# Fitting a minibinder to a DUF2922 protein

The target is a DUF2922 domain-containing protein from Tepidibacter, or possibly one domain of it. The site spans a helix, strand residues and neighbouring loops.

Target sequence: MEKRLDMKFVKSDGKKVTVKVHSLKDDVDDSAIDALMDYIVSKNLFKFSGESIVKKESAEIVTTQTENVHIN

Starting binder, 79 residues: QDTEIIIELAKFKGILIKKGISADGESSEESFKSIYKKLISAKNSKEKEKLAKKFFKKLLKLFEGVEPSDRIKKFLEED

A model of the two together, with the target as the first chain:
């Protein structure tokens, strides 16, 4: 079972971007995610397509399961 | 200052991301844990800066769809 964090931000042009972080721990606190998002914005760490990330919007944890299929 | 930002991101990585995931298992590539230990123990500011850059470049592989801002790119370049 794999978990991915999808963080949605607003860029300097007003458009939205989703930043994805793979291999998330199973028991991550929402407050830790919120703090990371605040840190990304306040420290101006990233850009997307030449635009700065200026505001946090939302976050989702996406859980993916993989089932092996028997083949010969 | 940018080195301190990278150290703080290392704390977030430790809180959020599973330990020992794929990037750590190769004999030719230094693990997040190894780099971080050297980083917090480094006394020479130039060595600390070099280790911070190494950590951040490795950390970026866990993020999808973004690149460093222009300030962070300048920090990652040798100057």
């Amino acid at each position: 079972m794999e978990k991915r964090l999808d963080m949605k931000f607003v860029k300097s042009d007003g458009k939205k971007v989703t930043v994805k972080v793979h291999s998330l721990k199973d028991d991550v606190d929402d407050s830790a995610i919120d703090a990371l998002m605040d840190y990304i914005v306040s420290k101006n760490l990233f850009k997307f397509s030449g635009e700065s990330i200026v505001k946090k919007e939302s976050a989702e944890i996406v859980t993916t399961q993989t089932e092996n299929v028997h083949i010969n | 200052q940018d080195t301190e930002i990278i150290i703080e991101l290392a704390k977030f990585k430790g809180i959020l991301i599973k330990k020992g995931i794929s990037a750590d298992g190769e004999s030719s590539e230094e693990s997040f844990k190894s780099i971080y230990k050297k980083l917090i123990s480094a006394k020479n500011s130039k060595e600390k800066e070099k280790l911070a850059k190494k950590f951040f470049k490795k950390l970026l592989k866990l993020f999808e769809g973004v690149e460093p801002s222009d300030r962070i790119k300048k920090f990652l370049e040798e100057d």

Every structure and binding effect described here is a computer prediction, not a measurement. Replacements are always in the binder, and each mutant is compared with the current lead, initially the starting design.

## The first helix and the loop after it

Would ordering S to L at position 22, A to K at 23 and I to M at 72 give a better binder? Of the old residues, only I72 consistently touches the target, at L45.

Yes, a better binder is predicted, and it becomes the current lead. K23 pairs backbones with target S23 and rests against target L24 and K25, which may anchor the binder's loop. L22 only grazes the target, and M72 keeps the old contact.

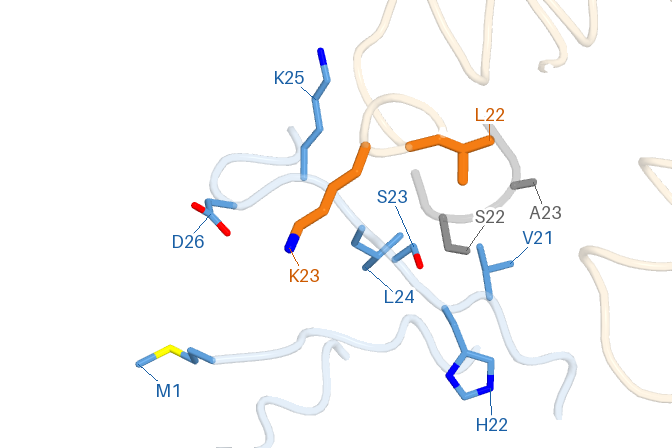
A to K at 23 and S to L at 22 near target S23, L24 and K25, with old side chains gray, new ones orange and target residues blue. The close-ups each come from a single predicted structure, whose polar contacts are dashed; the text counts only contacts that most of the models share.

Does combining K to E at position 11, K to R at 19 and L to I at 39 help, hurt or do neither? K11 touches target Y39 and K19 target A32; binder L39 has no partner.

It helps predicted binding and is carried forward. E11 and R19 keep those contacts and add hydrogen bonds to target Y39 and S31 respectively, plausibly securing helix against helix.

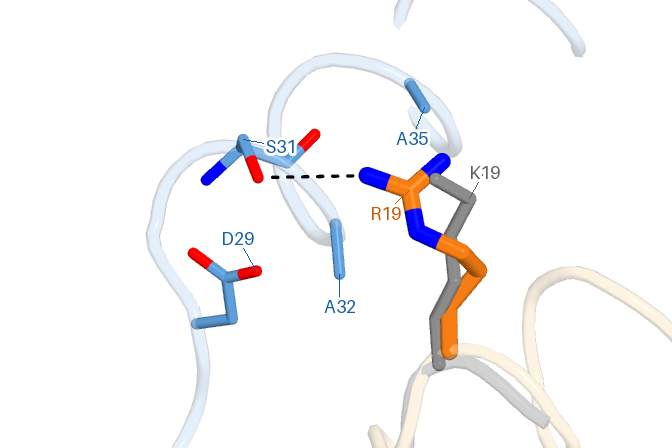
K to R at 19 near target S31, A32 and A35.

How would I to K at position 7, G to E at 14 and K to V at 33 change the interaction? None of the old residues holds a target contact.

They are predicted to strengthen it, and are kept. K7 merely brushes target Y39, while binder F63 gains target L36 and V66 regains target V19. The new side chains' own contacts do not explain the gain.

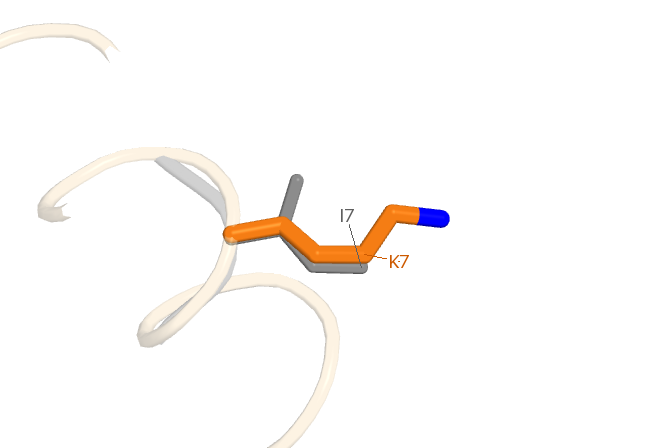
I to K at 7, with no target residue near enough to draw.

## Around the target's L36, L45 and F46

How is the favourability of binding affected by F to Y at position 56, R to E at 71 and M to E at 72? F56 touches target L45 and F46, M72 touches target L45, and R71 skims that loop.

Predicted favourability falls sharply. No reliable pose emerges, but placing a hydroxyl and a carboxylate against a hydrophobic patch is a plausible cost.

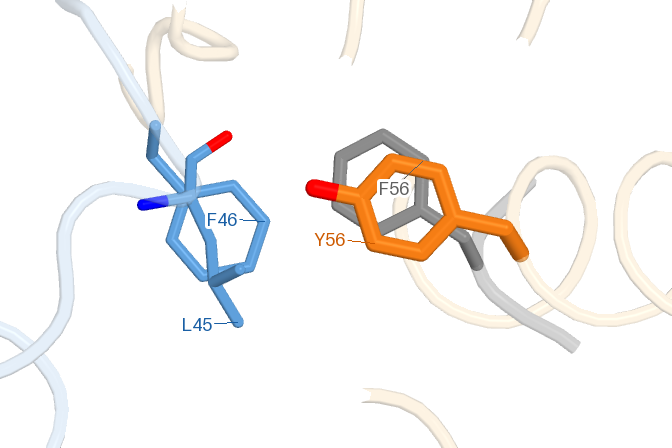
F to Y at 56, overlaid on the earlier pose beside target L45 and F46.

Is the mutant with I to W at position 15, G to T at 65 and S to F at 69 a downgrade? I15 touches target L36 and Y39, G65 grazes target F48, and S69 hydrogen-bonds to the target backbone at N44 and L45.

Yes, a predicted downgrade. The larger residues all find hydrophobic partners, but F69 loses serine's hydrogen bonds, which may outweigh the added packing.

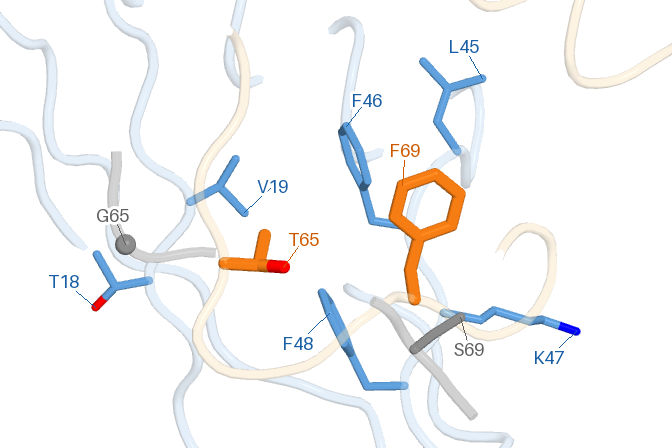
S to F at 69 and G to T at 65 near target V19, F46 and F48.

Would E to F at position 11, I to D at 21 and F to Y at 56 make a better binder? E11 touches target Y39, I21 nestles among target V28, A32 and L36, and F56 meets target L45 and F46.

No, a far worse one is predicted. F11 and Y56 stay in contact, but D21 loses both the packing and a backbone bond to target K25. A charge probably suits that nonpolar spot poorly.

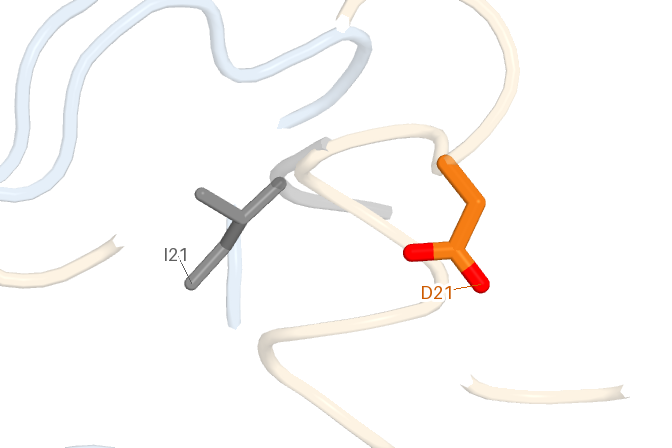
I to D at 21, with no target residue within drawing range.

Do F to R at position 12, E to A at 64 and V to T at 66 help, hurt or do neither? F12 lies among target L36, Y39, I40, L45 and F46; E64 bonds to target K20 and H22; V66 touches target V19 and F46.

They hurt predicted binding badly, leaving no trustworthy pose. Burying arginine among hydrophobic residues is a likely cause, though it is not tested alone.

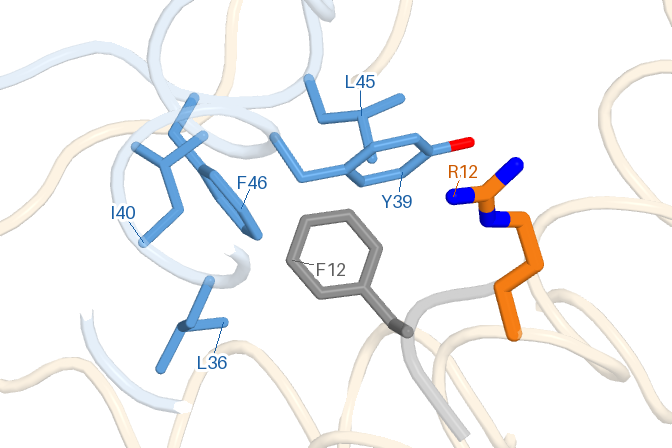
F to R at 12, overlaid on the earlier pose near target L36, Y39 and F46.

How would E to D at position 8, F to L at 12 and R to K at 19 change the interaction? E8 touches target K43, F12 fills the hydrophobic patch, and R19 hydrogen-bonds to target S31.

They are expected to weaken it. D8 forms a salt bridge with target K43, but L12 retains only target Y39 and K19 loses the hydrogen bonding. Any of these changes could contribute.

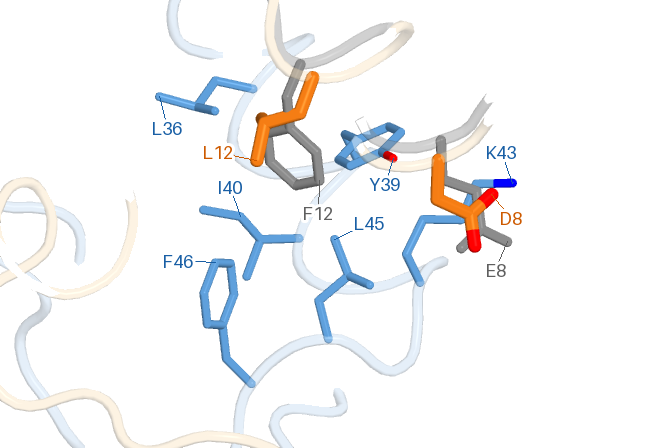
F to L at 12 and E to D at 8 near target Y39, K43 and F46.

## The strand edge and flanking loops

What happens to binding favourability with R to E at position 19, L to Y at 59 and E to I at 64? R19 bonds to target S31, L59 touches target F46, and E64 bonds to target K20 and H22.

It drops steeply in the prediction, and the pose is uncertain. Lost hydrogen bonds or crowding at target F46 could be responsible.

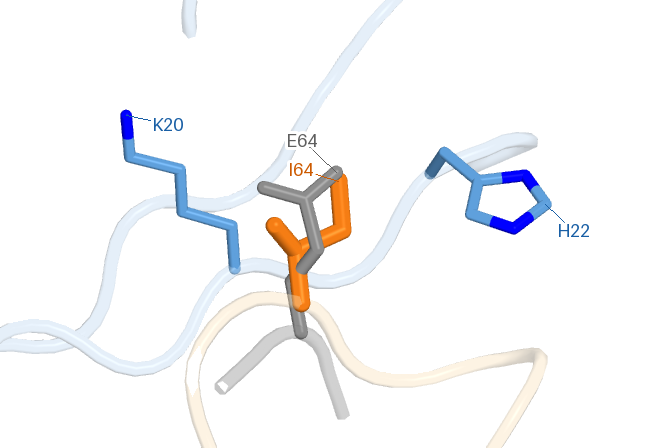
E to I at 64 near target K20 and H22.

Should R to H at position 19, L to I at 62 and E to D at 67 count as a downgrade? R19 bonds to target S31, L62 touches target V21, and E67 engages target K47 and G50.

Yes, a large predicted downgrade. H19 and I62 hardly reach the target, and D67 keeps only its backbone bond to target K47. Side-chain length and shape seem to matter even in conservative replacements.

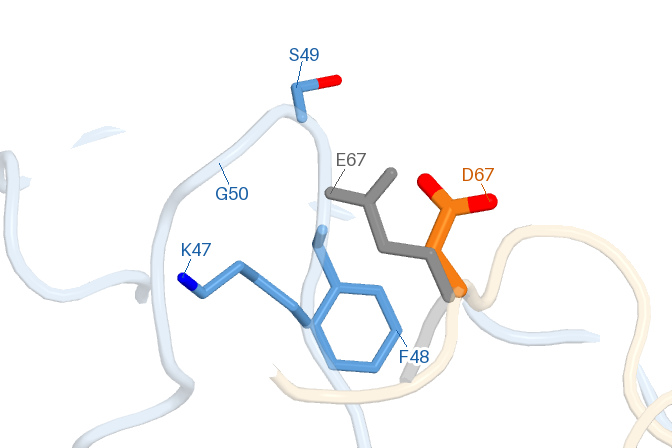
E to D at 67 near target K47 and G50.

Would ordering K to L at position 23, F to L at 56 and D to R at 70 improve on the current lead? K23 lies along target S23 to K25, F56 touches target L45 and F46, and D70 forms a salt bridge with target K47.

No, predicted binding is much worse. L23 keeps only target K25, while L56 and R70 lose contact. Reduced packing and the broken charge pair may both matter.

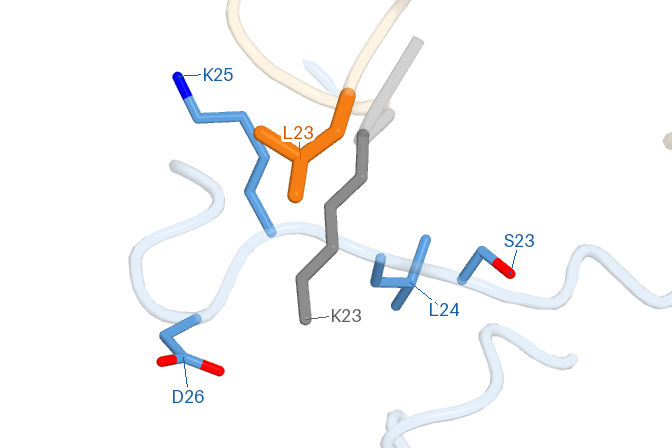
K to L at 23 near target S23, L24 and K25.

## Between the target's Y39 and F48

Do F to L at position 12, S to R at 28 and V to A at 66 help, hurt or do neither? F12 occupies the hydrophobic patch, V66 touches target V19 and F46, and S28 has no partner.

They help predicted binding, and this mutant becomes the current lead. L12 touches target Y39 and F46, A66 meets target F48, and R28 stays free. The contacts do not explain the gain, but leucine at 12 is evidently tolerated in this company.

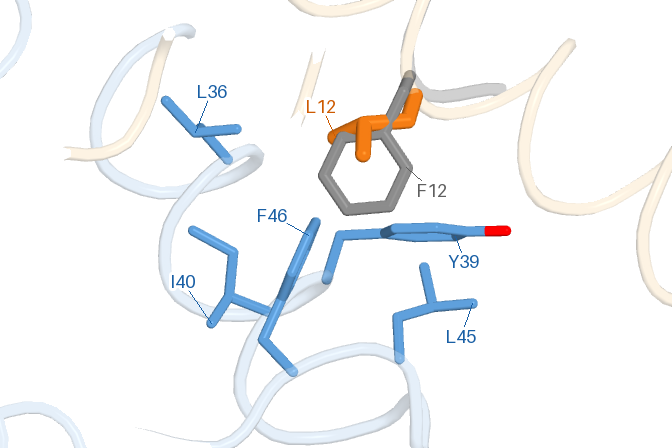
F to L at 12 near target L36, Y39 and F46.

How would E to K at position 4, D to N at 24 and A to V at 66 change the interaction? Only A66 touches the target, at F48.

They are predicted to weaken it greatly. V66 returns to target V19 and F46, while binder L12 and L59 lose target F46. Valine may compete with its neighbours, though the added net positive charge could also matter.

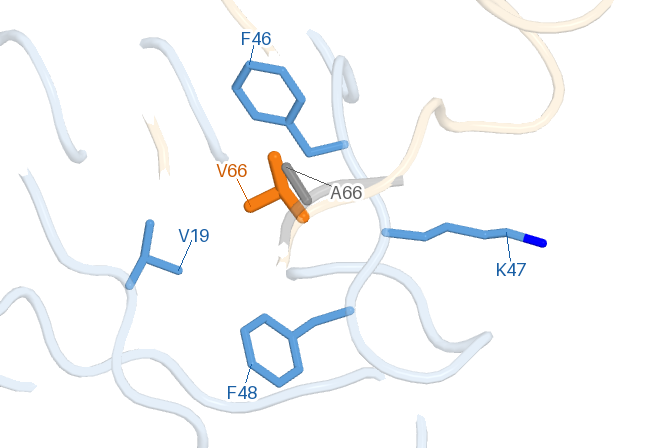
A to V at 66 near target V19, F46 and F48.

How does binding favourability respond to E to M at position 8, L to K at 12 and E to K at 64? E8 contacts target Y39 and K43, L12 touches target Y39 and F46, and E64 pairs backbones with target K20.

Computed favourability goes far down. M8 reaches target L45, but K12 loses target F46 and K64 loses the pairing. Lysine probably suits neither the hydrophobic patch nor a place beside target K20.

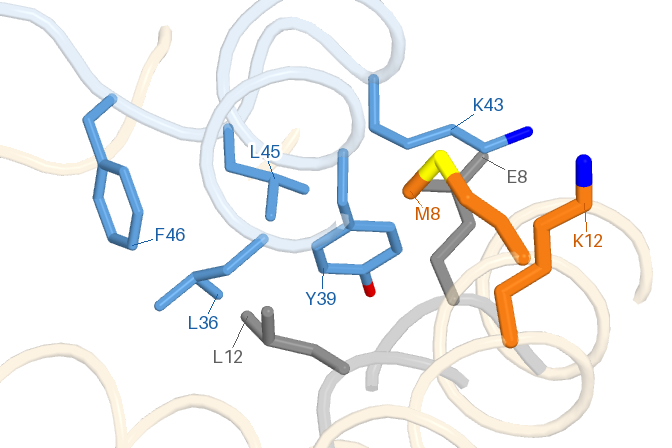
E to M at 8 and L to K at 12 near target Y39, K43 and F46.

## The rim of the site

Is the mutant with E to D at position 8, G to S at 20 and E to A at 67 a downgrade? E8 contacts target Y39 and K43, G20 brushes target K25 and V28, and E67 engages target K47 and G50.

Yes, a severe one in the prediction. D8 gains a salt bridge to target K43 and S20 touches target K25, but A67 keeps only its backbone bond. As with aspartate, losing glutamate's reach at 67 may be costly.

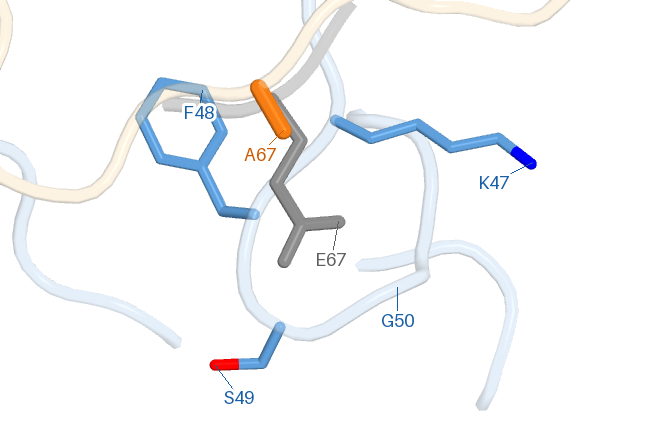
E to A at 67 near target K47 and G50.

Would K to Q at position 23, E to W at 64 and S to I at 69 give a better binder? The old residues pair backbones with target S23, K20 and L45 respectively, and S69 also bonds to target N44.

No, a far worse one is expected. The pairings survive, but I69 loses target N44, and binder L12 and L59 lose target F46. Bulk at 69 may disturb the nearby packing.

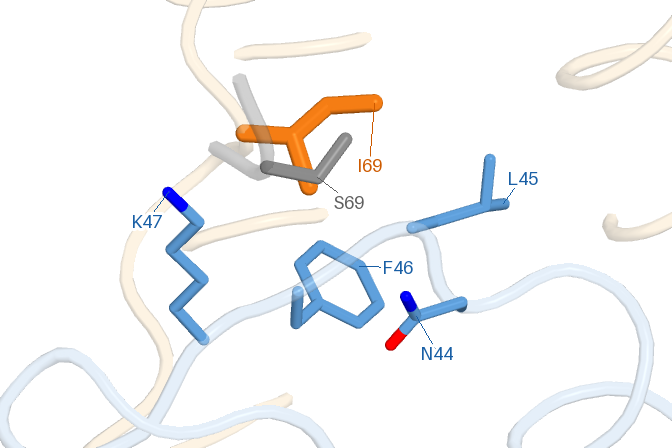
S to I at 69 near target N44, L45 and F46.

Do R to D at position 19, K to L at 23 and P to F at 68 help, hurt or do neither? R19 bonds to target S31, K23 follows target S23 to K25, and P68 skims target L45 and K47.

They hurt modelled binding greatly. L23 preserves its contacts and F68 reaches target F46, but D19 loses the hydrogen bond. That loss, or F68 displacing binder L12 from target F46, may explain the decline.

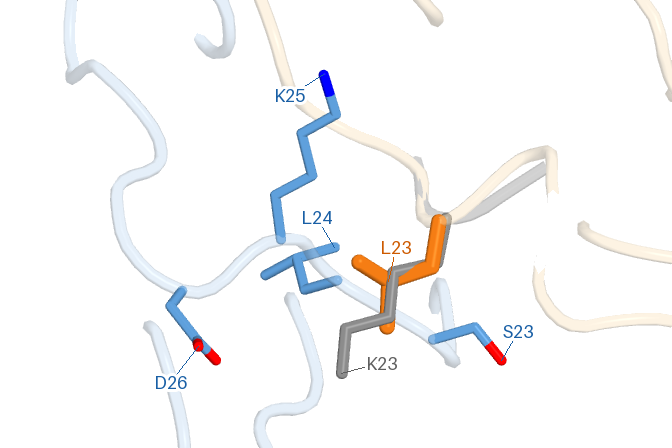
K to L at 23 beside target S23 to D26.

## The whole interface

The best design is the mutant that introduces L12, R28 and A66, retaining K7, E11, E14, R19, L22, K23, V33, I39 and M72. It is predicted to bind far better than the start, with a confidently modelled interface.

Final sequence: QDTEIIKELAELKEILIKRGILKDGESREESFVSIYKKIISAKNSKEKEKLAKKFFKKLLKLFEGAEPSDRMKKFLEED

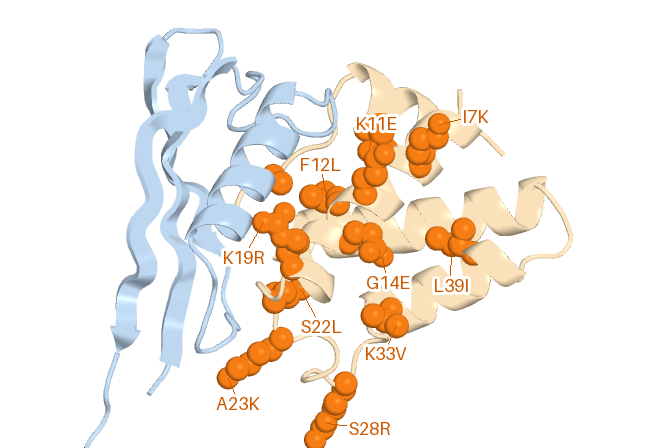
The final complex, with the target pale blue, the binder pale orange and side chains that differ from the start as orange spheres.

Because replacements come in groups, preferences at single positions remain inferences. The predictions favor a hydrophobic centre, with binder L12, I15, I21, F56, L59, F63 and M72 covering the target surface around L36, Y39, L45 and F46. Around it, they favor backbone pairing at binder positions 21, 23, 64, 67 and 69, arginine at 19, lysine at 23, glutamate at 11, 64 and 67, aspartate at 70, and small residues at 66 and 69. They disfavor charge at 12, 21 or 72, tyrosine or leucine at 56, shorter side chains at 19 or 67, and bulk at 69.